Biochemist: What are we starting from?

Target, an exonuclease from Bacillota: MVEHRFLAIDFEIANRNMASACSVGIVVFEDGVLVEQFYHLIKPHPTLRRFDEDFIDIHHITPDDVADACEFDALWPSLKPYFEDTYCVAHNAAFDAKVLVSLMNLYDLEDRAFYFVDTVKLSRKVFRFLPNHKLNTVAQALQLNLDHHHALSDSIAAASIVNQLMVLASEFEVKSLCETLGVGIERYVTWE

Starting binder, a 63-residue minibinder: MSEKIEKIILKVIYKILKNRLEELGVEHFSEESIKSEAISFLKKVGDVELAKKFIEFVKEMFR

Modelled complex:
């Protein structure tokens, strides 16, 4: 693992299939500083191009918006370097981890593992006094600007939560923060 | 709950209460203004023991 570095990721999906991603946002923090940010629309796989109205109502991405976007297999070479030797952070991380693994499996990209930290679990540990642990609630409490249900904005918010907790805990790595707070790091593998 | 985790939770509460006071236009954070805001906030949470620990935490910060 690269020390003092983590990435945050957020997907939006077109339908209930976990591989139906239609956007991705990624941010990278190094030494407490946002050093990279990455946002792309994704054209879903040909078998997964139905957009459910409920999801459009949430994230406002339509079939027309992604008509000229690349599919995830074309995007992955650009994303892959960000995932080398790093922890992944997401709000409700099981969702984004499963989207990522489902995409990797759908396109047969590579056999690998991803290590995820769930900011919901961190929030339940240290923000127990909030009425809920939804991203907008935590972001508001921390005075983070949020365009909720936008993949890049949601990724920035999730990363900022982890960064602020590291500062408050005097921890400099995601692993040591998780150990201090008693929050597990979840392993997700592509063949599962 | 470990003493280390508890101290982190108290620091988080303090940060959030300072943020609320800033939103209300308060420029000086006195022990009394933070304690008053904490009582109101933690009363809604219903965690009396956390509120008591936070009051002691604030007293030590303003010593």
């Amino acid at each position: 693992m690269v020390e003092h570095r983590f990435l945050a990721i957020d997907f939006e999906i077109a339908n209930r299939n976990m591989a139906s991603a239609c956007s991705v946002g990624i941010v990278v923090f190094e030494d407490g500083v946002l050093v990279e940010q990455f946002y792309h629309l994704i054209k879903p796989h040909p078998t997964l191009r139905r957009f459910d109205e409920d999801f459009i109502d949430i994230h406002h991405i339509t079939p027309d918006d992604v008509a000229d976007a690349c599919e995830f297999d074309a995007l992955w070479p650009s994303l892959k370097p960000y995932f080398e030797d790093t922890y992944c952070v997401a709000h409700n991380a099981a969702f984004d981890a499963k989207v990522l693994v489902s995409l990797m499996n759908l396109y047969d990209l590579e056999d690998r593992a991803f290590y995820f930290v769930d900011t919901v679990k961190l929030s339940r540990k240290v923000f127990r006094f909030l009425p809920n642990h939804k991203l907008n609630t935590v972001a508001q409490a921390l005075q983070l600007n949020l365009d909720h249900h936008h993949a890049l904005s949601d990724s920035i918010a999730a990363a900022s939560i982890v960064n602020q907790l590291m500062v408050l805990a005097s921890e400099f790595e995601v692993k040591s923060l998780c150990e201090t707070l008693g929050v597990g790091i979840e392993r997700y593998v592509t063949w599962e | 709950m470990s003493e280390k985790i508890e101290k982190i939770i108290l620091k988080v509460i303090y940060k959030i209460l300072k943020n609320r006071l800033e939103e209300l236009g308060v420029e000086h954070f006195s022990e009394e203004s933070i304690k008053s805001e904490a009582i109101s906030f933690l009363k809604k949470v219903g965690d009396v023991e956390l509120a008591k620990k936070f009051i002691e935490f604030v007293k030590e910060m303003f010593r």

Structural biologist: Every structure and outcome here is predicted by a model, not measured. The binder's first helix lies across target V126, F127, F129, L168 and L181, and its second helix also touches F129. Binder K4 and D47 form salt bridges with target E171 and R128, respectively.

Biochemist: Binder K15 packs against target L142 and L168. Does K15→G make the predicted binding less effective?

Structural biologist: Yes, far less effective. G15 has no lasting contact, and binder N19 loses its hydrogen bonds to target A141 and Q143. Glycine removes the side chain and favors helix poorly, which may unsettle this stretch.

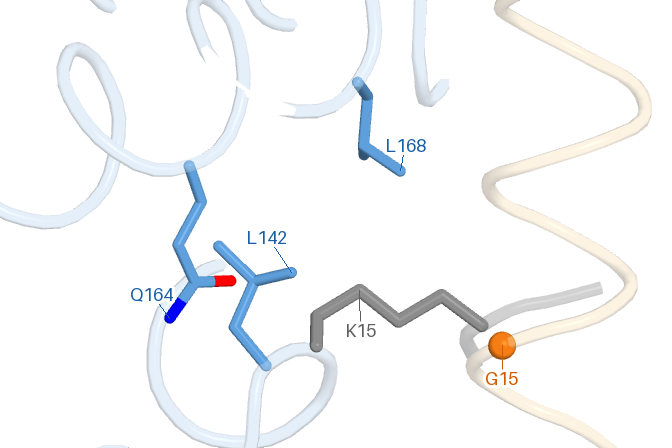
K15→G beside target L142, Q164 and L168, with the old side chain gray, the new orange and target residues blue. Throughout, dashed lines are the polar contacts of just the one model drawn; the description keeps to bonds found in a majority of the models.

Biochemist: Binder K11 rests on target L168, E23 grazes Q143, F41 meets F129, and D47 pairs with R128. Is predicted binding worse or better with K11→G + E23→L + F41→W + D47→V?

Structural biologist: Much worse, most likely. L23 packs against target Q143, and W41 and V47 against F129, but G11 hardly reaches L168. The R128 salt bridge and binder N19's bond to A141 disappear. Those losses, or a glycine within the helix, could be responsible.

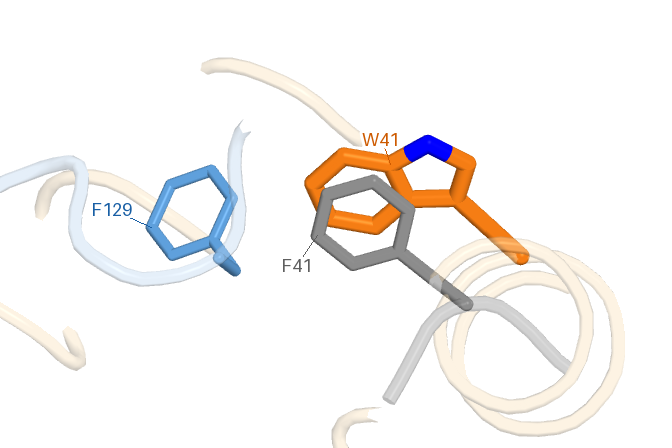
F41→W beside target F129.

Biochemist: Binder I5 sits against target L181. With I5→V, should we expect improvement?

Structural biologist: No, expect no meaningful change. Valine still reaches L181, so the extra methyl group seems dispensable.

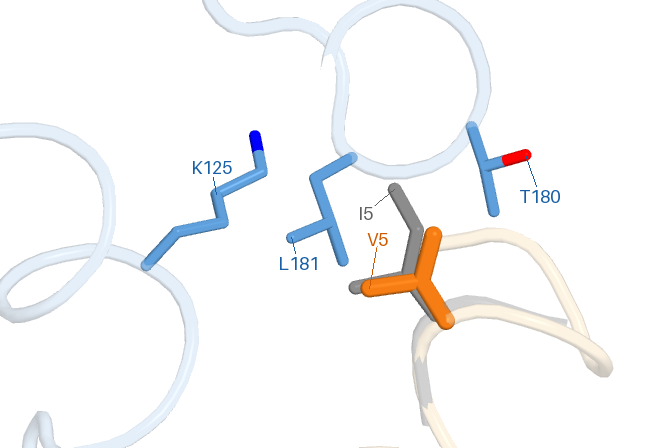
I5→V near target K125, T180 and L181.

Biochemist: Binder E22 only brushes target Q143. Relative to the running best, would E22→R raise or lower predicted binding?

Structural biologist: Neither, most likely. Arginine brushes Q143 just as lightly, so charge here appears to matter little. The starting design remains the running best.

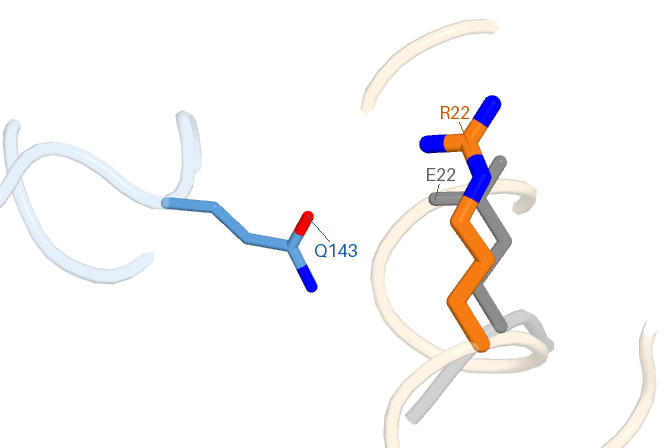
E22→R near target Q143.

Biochemist: Binder I16 contacts target F127, F129 and A141. Could I16→V weaken the modelled interaction?

Structural biologist: Unlikely; it is predicted to strengthen it, and this becomes the running best. Valine keeps those partners, and binder M1 now touches target R128. The smaller hydrophobic side chain may let the helix settle more comfortably, though the contacts don't establish that.

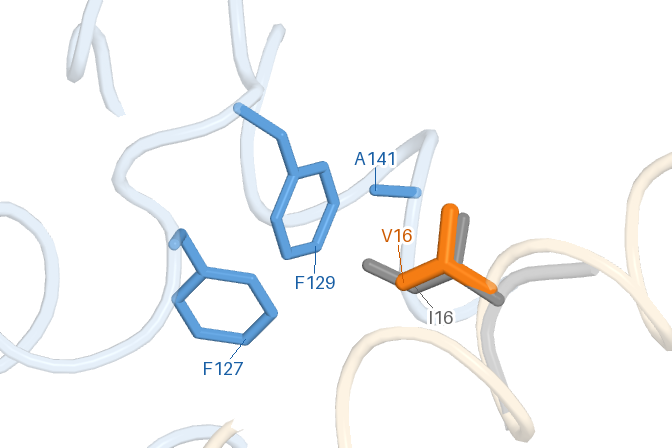
I16→V against target F127, F129 and A141.

Biochemist: Binder I5 touches target L181, I8 touches A169 and L181, K15 meets L142 and L168, and V45 meets F129. Is I5→W + I8→W + K15→I + V45→I an upgrade?

Structural biologist: No, a large predicted downgrade. The binder can't be placed reliably, so there are no new contacts to read. Two tryptophans may overcrowd the surface around target L181, but neither is tested alone.

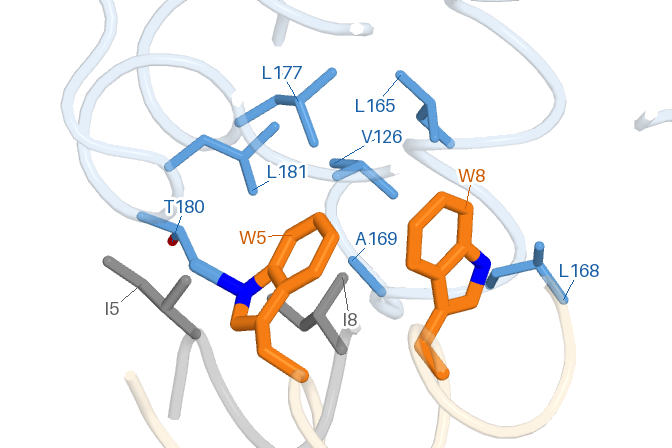
I8→W and I5→W near target V126, L168, A169 and L181.

Biochemist: Binder I9 lies on target V126, K15 on L142 and L168, and E23 skims Q140 and Q143; L50 has no stable partner. Does I9→F + K15→R + E23→V + L50→I make the modelled binder less effective?

Structural biologist: Yes, by a wide margin. F9 spreads across target V126, R128 and F129, V23 meets Q143, and binder K11 bonds to the L168 backbone. R15 and I50 hold no contact. Lost packing at 15 or bulk at 9 might outweigh the gains.

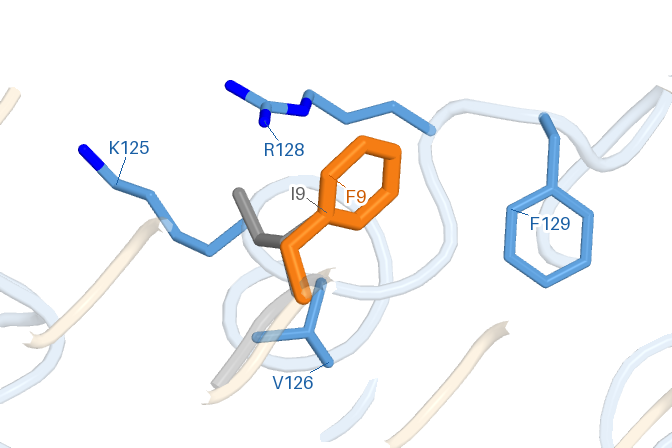
I9→F near target K125, V126, R128 and F129.

Biochemist: Binder K4 meets target E171 and T180, I9 touches V126, N19 hydrogen-bonds with A141 and Q143, and L50 is off the interface. Does predicted binding get worse or better with K4→M + I9→V + N19→V + L50→M?

Structural biologist: Worse, most likely. M4, V9 and V19 still pack against target T180, V126 and Q143, while M50 stays clear. The salt bridge and both hydrogen bonds are gone, and a new bond from binder K11 to the L168 backbone apparently can't compensate.

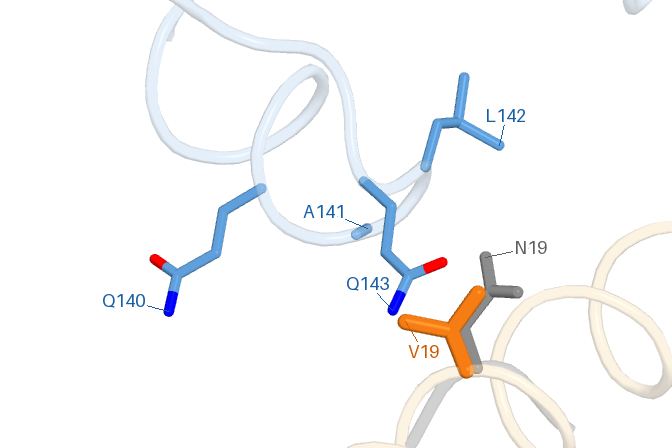
N19→V near target Q140, A141, L142 and Q143.

Biochemist: Binder E27, in a loop, has no regular contact with the target. Should we expect E27→Y to improve things?

Structural biologist: No, expect much the same. Tyrosine finds no partner either. Binder M1 leaves target R128, suggesting that contact matters little.

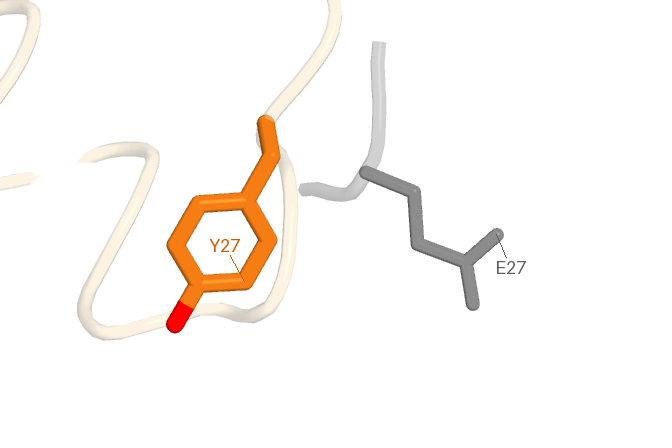
E27→Y, with no target residue close enough to draw.

Biochemist: Binder I5 contacts target L181, I13 contacts F129, K15 meets L142 and L168, and E23 grazes Q140 and Q143. Would I5→T + I13→R + K15→E + E23→T raise or lower predicted binding?

Structural biologist: Lower it sharply, most likely. No trustworthy binding arrangement emerges. Polar or charged groups replacing isoleucines against hydrophobic target residues are a plausible cause, as burying them costs their contact with water.

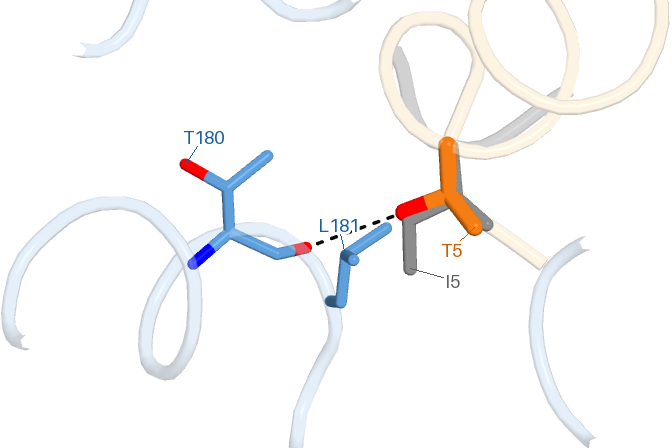
I5→T near target T180 and L181.

Biochemist: Binder M1 touches target R128, K4 meets E171 and T180, and V12 lies on V126, F127 and F129; S30 has no partner. Could M1→S + K4→R + V12→A + S30→T weaken the modelled interaction?

Structural biologist: Unlikely; it should strengthen it, so all four carry into the running best. R4 keeps the salt bridge and adds hydrogen bonds to target T180 and the A169 backbone. A12 retains F127 and F129, while binder I8 shifts from L181 toward V126 and L168. S1 and T30 make no lasting contact. Arginine's extra bonds and a closer fit around alanine could both contribute.

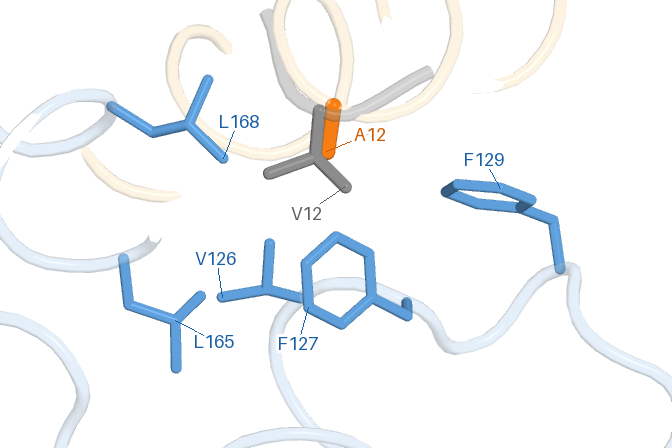
V12→A near target V126, F127, F129 and L168.

Biochemist: Binder R4 bonds with target A169, E171 and T180, E23 skims Q140 and Q143, F41 rests on F129, and L50 brushes R128. Is R4→K + E23→D + F41→N + L50→A an upgrade?

Structural biologist: No, a predicted downgrade. D23 gains a hydrogen bond to target Q143, but K4 keeps only the salt bridge and T180 packing. N41 and A50 touch nothing consistently, and binder A12 loses F129. The missing arginine bonds and the thinner cover on F129 are both suspects.

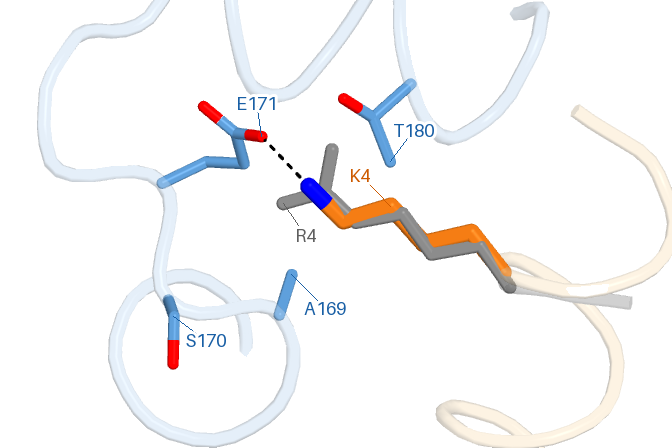
R4→K near target A169, S170, E171 and T180.

Biochemist: Binder Y14 has no persistent target contact. Does Y14→F make predicted binding less effective?

Structural biologist: No, about equally effective. Phenylalanine also stays clear, so the hydroxyl seems unimportant here.

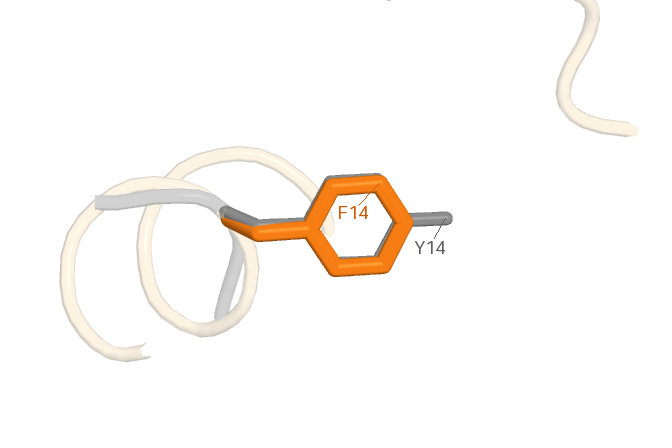
Y14→F, with no target residue near enough to draw.

Biochemist: Binder K15 now packs against target L142, E22 grazes Q143, and L24 and S33 are off the interface. Is predicted binding worse or better with K15→V + E22→K + L24→K + S33→A?

Structural biologist: Better, most likely, and all four join the running best. V15 lightly touches target L142, Q164 and L168, K22 still grazes Q143, and K24 and A33 stay clear. Binder I9 gains F129. Valine may suit the nearby leucines, and alanine may steady the second helix, but the contacts explain little.

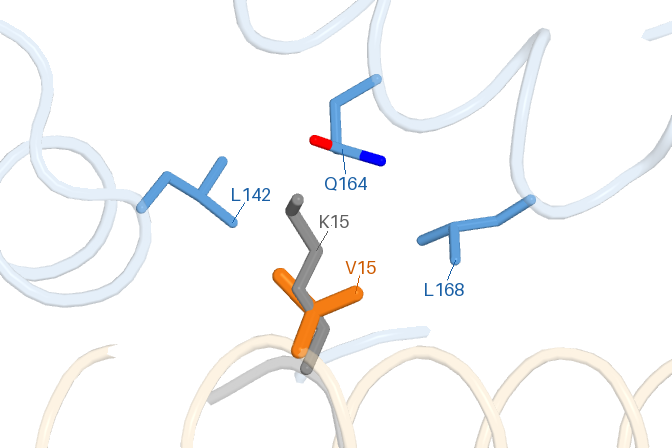
K15→V near target L142, Q164 and L168.

Biochemist: Binder I5 sits on target L181, K11 brushes L168, V45 lies on F129, and L50 skims R128 and F129. Should we expect improvement from I5→S + K11→E + V45→Y + L50→Y?

Structural biologist: No, expect a steep decline. S5 only grazes target T180, and Y45 moves to P131. E11 and Y50 just brush L168 and R128, and binder I9 loses F129. Uncovering L181 and F129 is the likely cost.

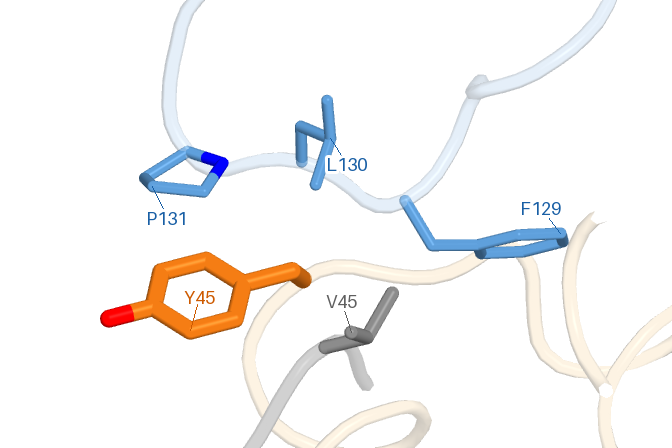
V45→Y near target F129, L130 and P131.

Biochemist: Which design is best overall?

Structural biologist: The one carrying M1→S + K4→R + V12→A + K15→V + I16→V + E22→K + L24→K + S30→T + S33→A. It is predicted to bind far better than the start, with a confidently modelled interface.

Final binder: SSERIEKIILKAIYVVLKNRLKEKGVEHFTEEAIKSEAISFLKKVGDVELAKKFIEFVKEMFR

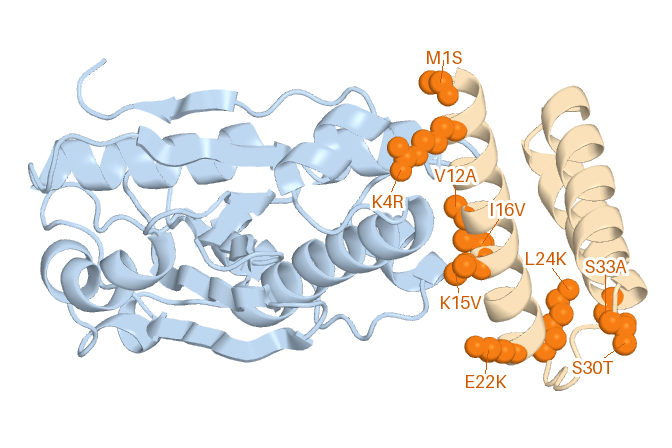
The final complex, with the target pale blue, the binder pale orange and side chains that differ from the start as orange spheres.

Biochemist: What does this target want from a binder?

Structural biologist: The predictions favor a snug hydrophobic face. Binder I9, A12, I13, V16, F41 and V45 surround target F129, I8 covers V126, L168 and A169, and isoleucine or valine at 5 meets L181. Valine beats isoleucine at 16, while alanine at 12 and valine at 15 have support only in combination.

Around that face, they favor polar anchors: binder R4 for target E171 and the A169 backbone, N19 for A141 and Q143, and D47 for R128. Binder positions 14, 22 and 27 tolerate the mutations tried.

They argue against glycine at 15 and, less directly because the mutations come in groups, against bulky aromatics at 5, 8, 9 or 45, polar residues at 5, 13 or 41, and trading the anchors for hydrophobic side chains.